Designing a minibinder for a DjlA N-terminal domain protein

The target is a co-chaperone DjlA N-terminal domain-containing protein from Bacteroidales, and the sequence used here may be a single domain of it. Its site spans helices and a connecting loop, where hydrophobic side chains lie among many acidic ones.

Target sequence: MNVILSKQEKYAIVSVLIKIMEADGIIDPHEVEFLDGVLVDLNISEQEMEIIQEYDLGQDIAIIKQLSNEKMNAAKELFIKMAKCDGYADPRELQIISSLA

Starting binder, 83 residues: LSEEVREAIAWIQRRIERFAIRLMEEELTERSIESFYRIGRLLIRRFVRRLKGLSDEERERVRRILEDFLERVREFLMRRLRQ

Modelled complex:
């Protein structure tokens, strides 16, 4: 990810990724490795993860919809990659992703 | 701790065990074990946060039980990697 994101933008993106990963109640090793890589790339600390846990989906969507086209495209790529990790996109995951279009 | 909470703990422990088995089946690396551990801690804390009807002391106790279990599984996986 080559874009520069604010703290709130990073937190909202990570918050959505967690929600996509959890959507069907099944956690796949590929999803785990993918999420961990994003956390490293965005330099998210454990303290910041506690902040991210407070974000709800409505708050996430509000922040993400204000992203520039470049940032929005990068975020959508991450969301799609997460949803593809388990080979099946749950309707809830699809609804989350479409809400951001 | 209530019986419902004890059953929830056991359920999470079984999920951790099943996930560890899948890691061993696919490819066991130091990176995959550390990712499992870091994300596992995140998910445990998220789960514990969502439990209803617990005091702060009870939540902390549940968190410690689950994180201690996760650490033991991490140590097992690291030993298997090195054999």
């Amino acid at each position: 990810m080559n874009v520069i994101l604010s703290k709130q933008e990073k937190y909202a993106i990570v918050s959505v990724l967690i929600k996509i990963m959890e959507a069907d109640g099944i956690i796949d090793p590929h999803e785990v490795e993918f999420l961990d890589g994003v956390l490293v790339d965005l330099n998210i600390s454990e303290q910041e993860m506690e902040i991210i846990q407070e974000y709800d989906l409505g708050q996430d969507i509000a922040i993400i919809k204000q992203l520039s086209n470049e940032k929005m495209n990068a975020a959508k790529e991450l969301f799609i990659k997460m949803a593809k990790c388990d080979g099946y996109a749950d309707p809830r995951e699809l609804q989350i992703i479409s809400s951001l279009a | 701790l209530s019986e419902e909470v004890r059953e929830a703990i056991a359920w999470i422990q079984r999920r951790i065990e099943r996930f560890a088995i899948r890691l061993m089946e696919e490819e066991l690396t130091e990176r995959s074990i550390e990712s499992f551990y870091r994300i596992g801690r995140l998910l445990i804390r998220r789960f514990v946060r969502r439990l209803k009807g617990l005091s702060d002391e009870e939540r902390e106790r549940v968190r410690r039980i689950l994180e201690d279990f996760l650490e033991r599984v991490r140590e097992f996986l690291m030993r298997r990697l090195r054999q």

Binder helix 1 lies against the target from G25 to V32. Helix 2 meets target M21, V32, L35 and M49, and its arginines pair with target E22, D36, E46, E50 and E54. All structures and binding effects here are computed, and none has been tested experimentally. Each step makes replacements in the working design, the best binder so far, and is compared with it.

1. What happens with I39F+L42R+R61E? The variant ranks far worse. In helix 2, I39 originally rests against target V32, L35 and D36, and L42 against target M49, while R61 in helix 3 has no steady partner. The variant has no reliable placement. Extra bulk and charge at hydrophobic contacts are plausible causes, though their effects cannot be separated.

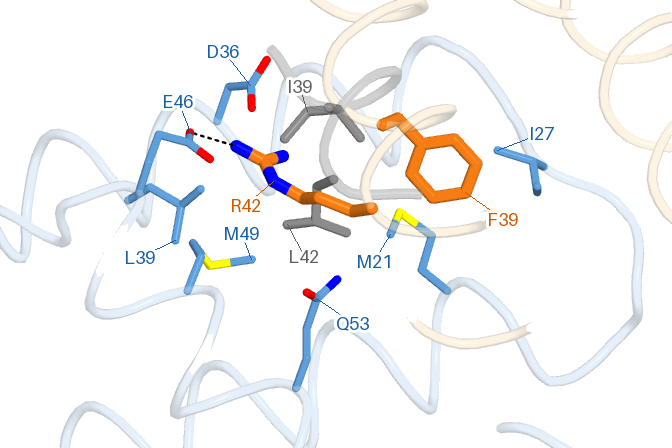
L42R and I39F near target M21, D36 and M49, with old side chains gray, new ones orange and target residues blue. Dashes in these pictures mark polar contacts in a single prediction; the text follows the consensus of the predictions, so the two can differ.

2. How does F19H+I21R+F36M fare? It ranks better and becomes the working design. In helix 1, the smaller, more polar H19 keeps the phenylalanine's contacts with target P29 and V32 but gives up target I27 and D28. Binder position 21 still has no steady contact, and position 36 still only grazes target V32. These contacts do not explain the gain.

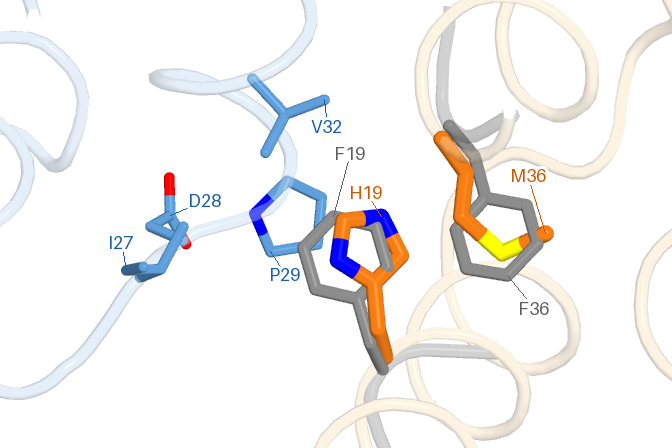
F19H and F36M beside target I27, D28, P29 and V32.

3. What would you expect from I39D+L43D+R46E? The predicted effect is strongly negative. Beforehand, I39 sits in its largely hydrophobic patch, L43 touches target M21 and I27, and R46 forms a salt bridge with target E22 and a hydrogen bond with target Q53. Afterward, no convincing complex emerges. Carboxylates are costly to bury, and this acidic surface probably repels them.

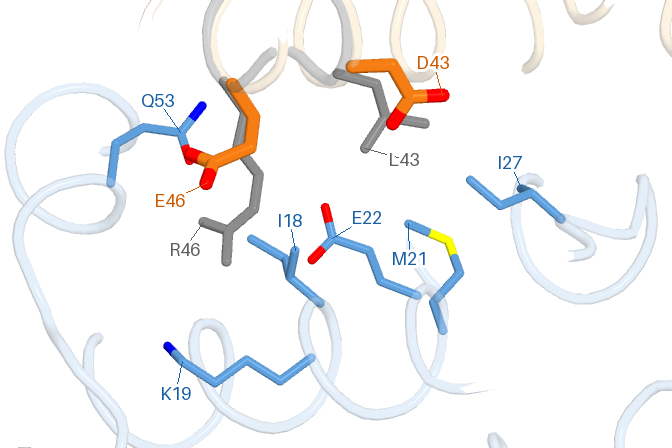
R46E and L43D laid onto the earlier design's pose, near target M21, E22, I27 and Q53.

4. And if the combination is H19D+L43D+R46E? It scores far below the working design. I39 stays, but aspartate replaces the ring lying against target P29 and V32, and the binder's position is again uncertain. Keeping I39 is evidently not enough to offset these acidic replacements.

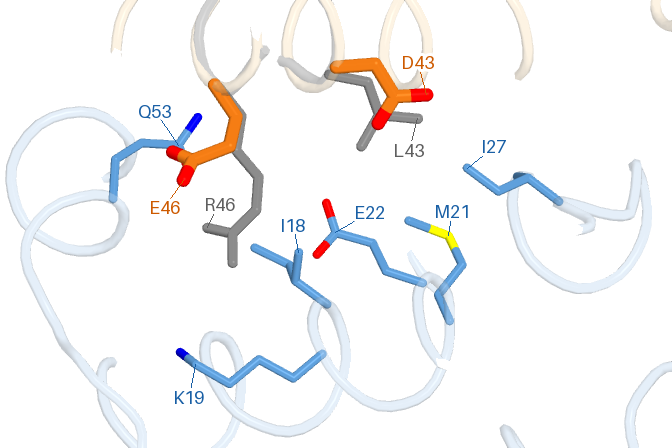
R46E and L43D overlaid on the earlier design's pose, with target I18, K19, M21 and E22.

5. Where does L23T+R38Q+R46T land? It ranks far lower. The original side chains supply packing from L23 to target P29 and salt bridges from R38 to target D36 and from R46 to target E22. Shorter, neutral replacements cannot form those charge pairs, which may be why the variant finds no dependable fit.

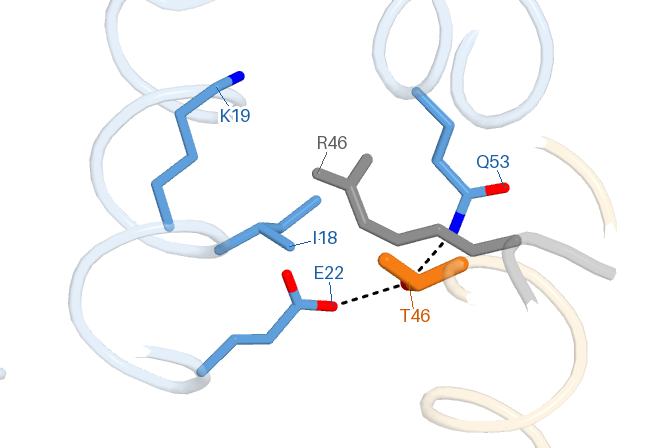
R46T among target I18, K19, E22 and Q53.

6. What does S35N do alone? Its predicted effect is large and negative. S35, in helix 2, nestles against target E33 and D36 and hydrogen bonds to the latter. With asparagine, the binder cannot be placed confidently. Asparagine can also form hydrogen bonds, so its size or geometry is the likely difficulty.

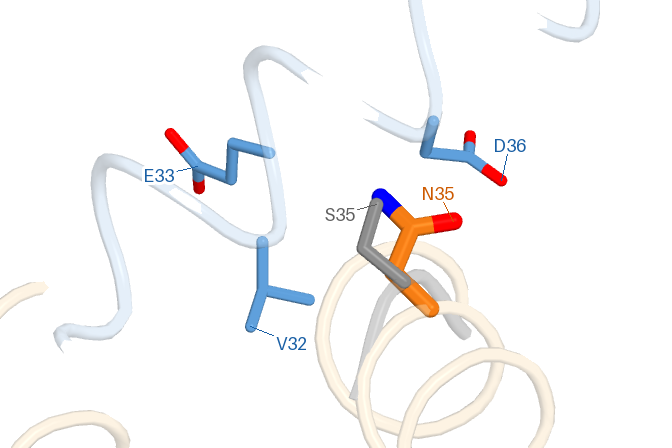
S35N beside target V32, E33 and D36.

7. How about H19F+I39L+R50Y? This ranks far worse, with no trustworthy binding arrangement. F19 restores a residue the starting complex accommodates, so suspicion falls more on the others. Leucine reshapes the contact with target V32, L35 and D36, and tyrosine cannot reproduce the salt bridge from R50 to target E22.

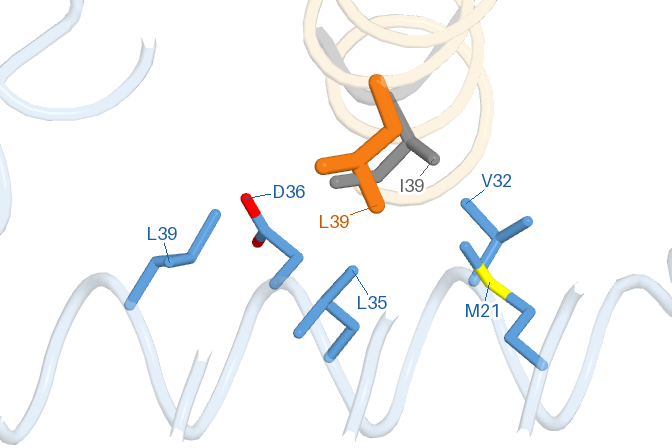
I39L near target M21, V32, L35 and D36.

8. What follows from L42V? It scores above the working design and is carried forward. Valine keeps the packing against target M49 and the backbone hydrogen bond to target Q53, while losing contact with target I18. A compact hydrophobic side chain may sit more comfortably here, even though it touches less.

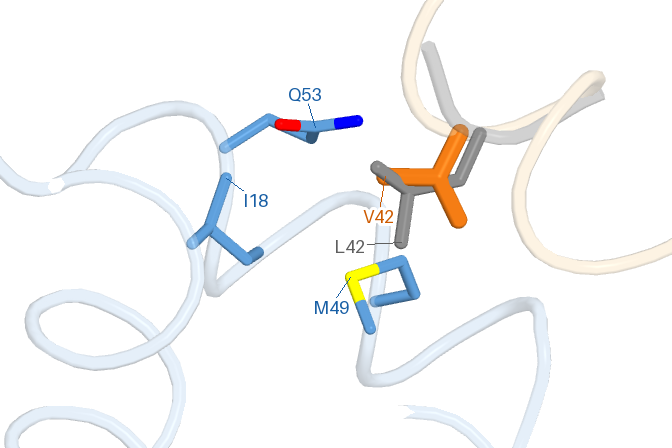
L42V with target I18, M49 and Q53.

9. Which way does S35R+I39F+V42R move the design? It ranks much lower. All these replacements enlarge helix 2 side chains, at the contacts with target D36, the patch around target V32, and target M49, respectively. No clear docking results, which is consistent with crowding along a closely fitted face.

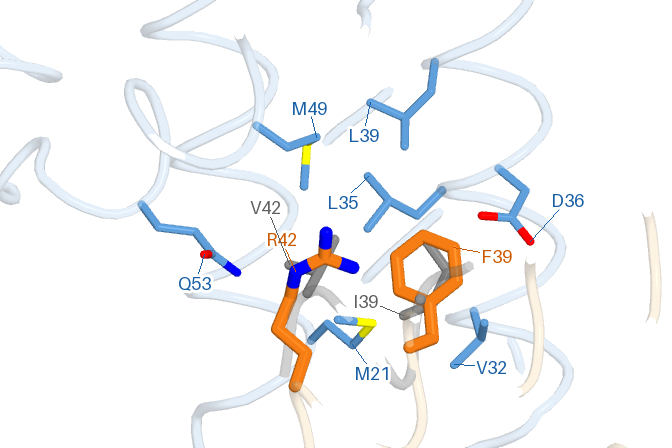
I39F and V42R near target V32, L35, M49 and Q53.

10. What should we predict for R15K+H19N+I39L? The variant scores far below the working design, and its placement is unresolved. Lysine changes the group that hydrogen bonds to the backbone of target G25, asparagine removes the ring against target P29 and V32, and leucine alters the branching at binder position 39. I39L also appears in step 7, making it a suspect, though neither step isolates it.

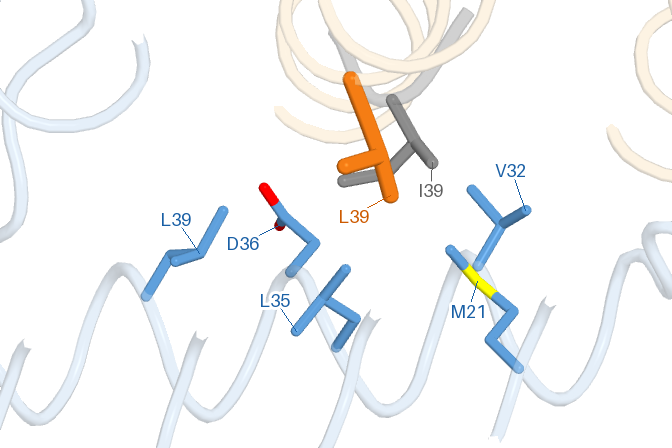
I39L amid target M21, V32, L35, D36 and L39.

11. What is the effect of S35G? The predicted effect is strongly negative. Glycine only brushes target V32 and D36, and the serine's hydrogen bond disappears. Farther along the helix, V42 and R46 lose their hydrogen bonds to target Q53, which now packs against V42 instead of R46. Together with S35N, this suggests that the position needs both small size and a hydroxyl, although glycine may also loosen the helix.

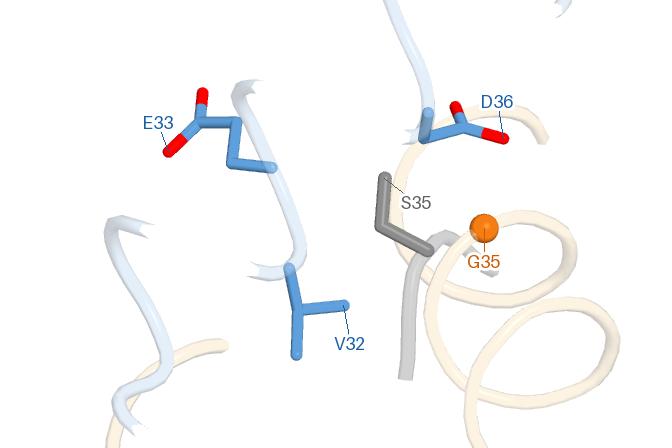
S35G next to target V32, E33 and D36.

12. How does R15L compare? It ranks about the same, and the working design keeps R15. This helix 1 arginine hydrogen bonds to the backbone of target G25, whereas leucine makes no lasting contact. That bond therefore seems to contribute little.

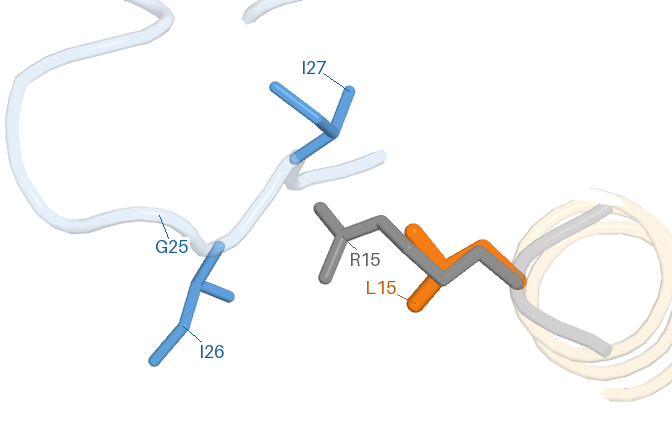
R15L beside target G25, I26 and I27.

13. What comes of E26Y+I39V+R50Y? It ranks far worse. Where E26 only grazes target H30, Y26 packs against target P29 and H30 and hydrogen bonds to target E33. V39 keeps the isoleucine's partners with less bulk, while Y50 trades the salt bridge to target E22 for a faint touch on target Q53. The lost charge pair or thinner packing may outweigh the new contacts.

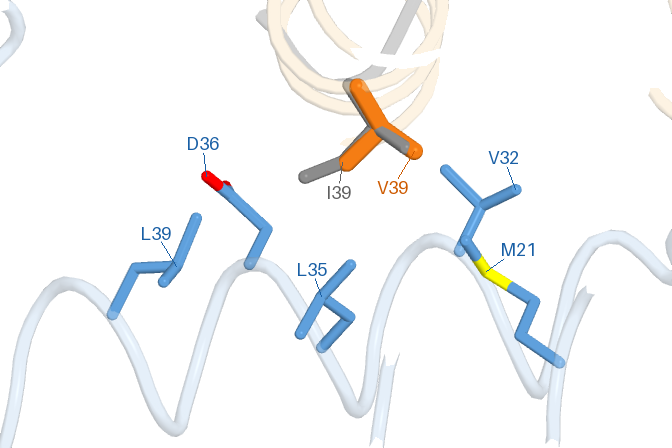
I39V near target M21, V32, L35 and D36.

14. Where would you place E7K+F47Q+E71R? It ranks higher and becomes the working design. Q47 in helix 2 lightly touches target E22, where phenylalanine has no steady contact. Binder positions 7 and 71, in helices 1 and 3, have no steady partners before or after. Direct contacts explain little, but a more positive binder may suit the acidic target.

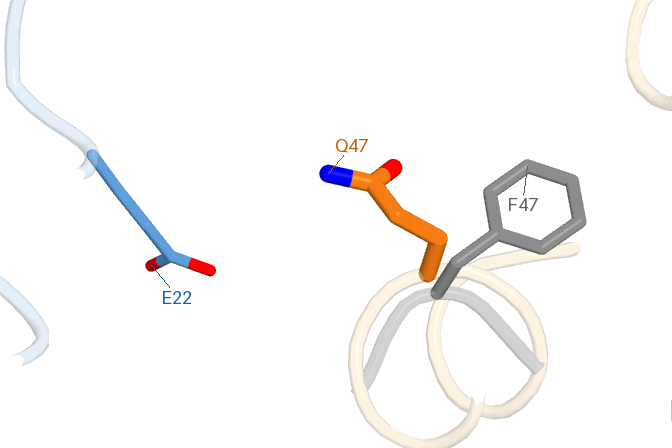
F47Q beside target E22.

15. What does E27G+S32G+V42L bring? The predicted effect is negative. L42 keeps target M49 and adds contacts with target I18 and Q53, including a backbone hydrogen bond to the latter. Binder loop position 27 remains without a partner, and position 32 still skims target E33. The result agrees with the preference for valine in step 8, though the glycines may also add unhelpful flexibility.

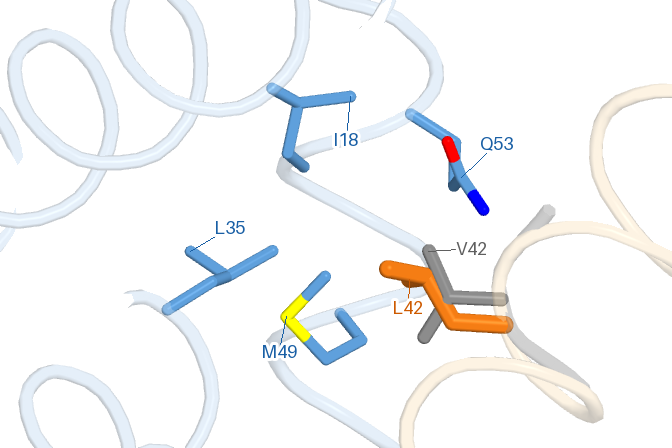
V42L with target I18, L35, M49 and Q53.

16. How does I39V+R41L+R45M turn out? It scores far below the working design. V39 retains the same neighbors, but the salt bridges from R41 to target E46 and from R45 to target E50 vanish. L41 has no steady contact, and M45 rests against target E50 and Q53. Lost charge pairing is a plausible cause, as is I39V, shared with step 13.

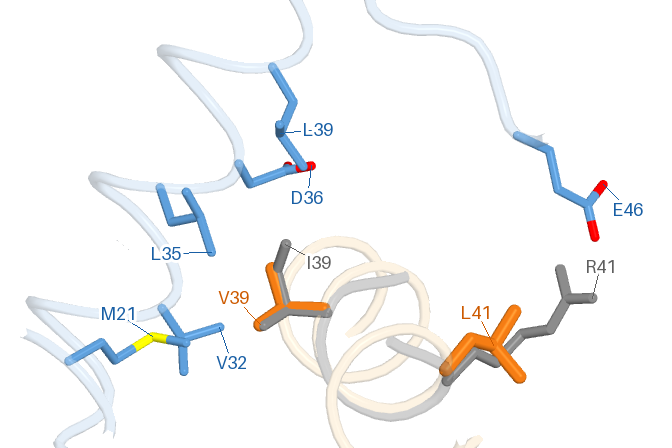
I39V and R41L near target V32, L35, D36 and E46.

The best design overall comes from step 14 and carries E7K+F19H+I21R+F36M+L42V+F47Q+E71R. It ranks far better than the start, and its interface is confidently predicted.

Final sequence: LSEEVRKAIAWIQRRIERHARRLMEEELTERSIESMYRIGRVLIRRQVRRLKGLSDEERERVRRILEDFLRRVREFLMRRLRQ

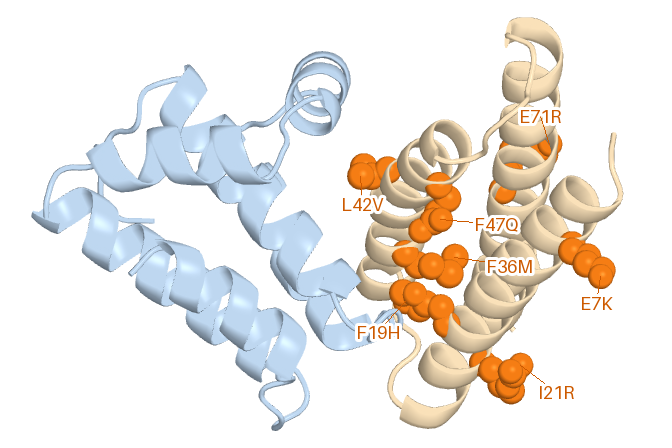
The whole final complex, with the target pale blue, the binder pale orange and side chains that differ from the start as orange spheres.

What, then, does this target want from a binder? The predictions favor a closely fitted helix 2, with serine at 35 bonding to target D36, isoleucine at 39 against target M21, V32 and L35, compact valine at 42 against target M49, and leucine at 43 against target M21 and I27. Single replacements support the choices at 35 and 42, while the others are inferred from combinations.

Around that core, the predictions favor arginines at binder positions 38, 41 and 45, facing target D36, E46 and E50, and at 46 and 50, facing target E22. On helix 1, H19 and L23 cover target P29 and R22 pairs with target D28, while R15 appears replaceable. The models argue against adding acidic residues to this face, enlarging its central side chains, reshaping I39, replacing S35 or giving up the salt bridges of helix 2.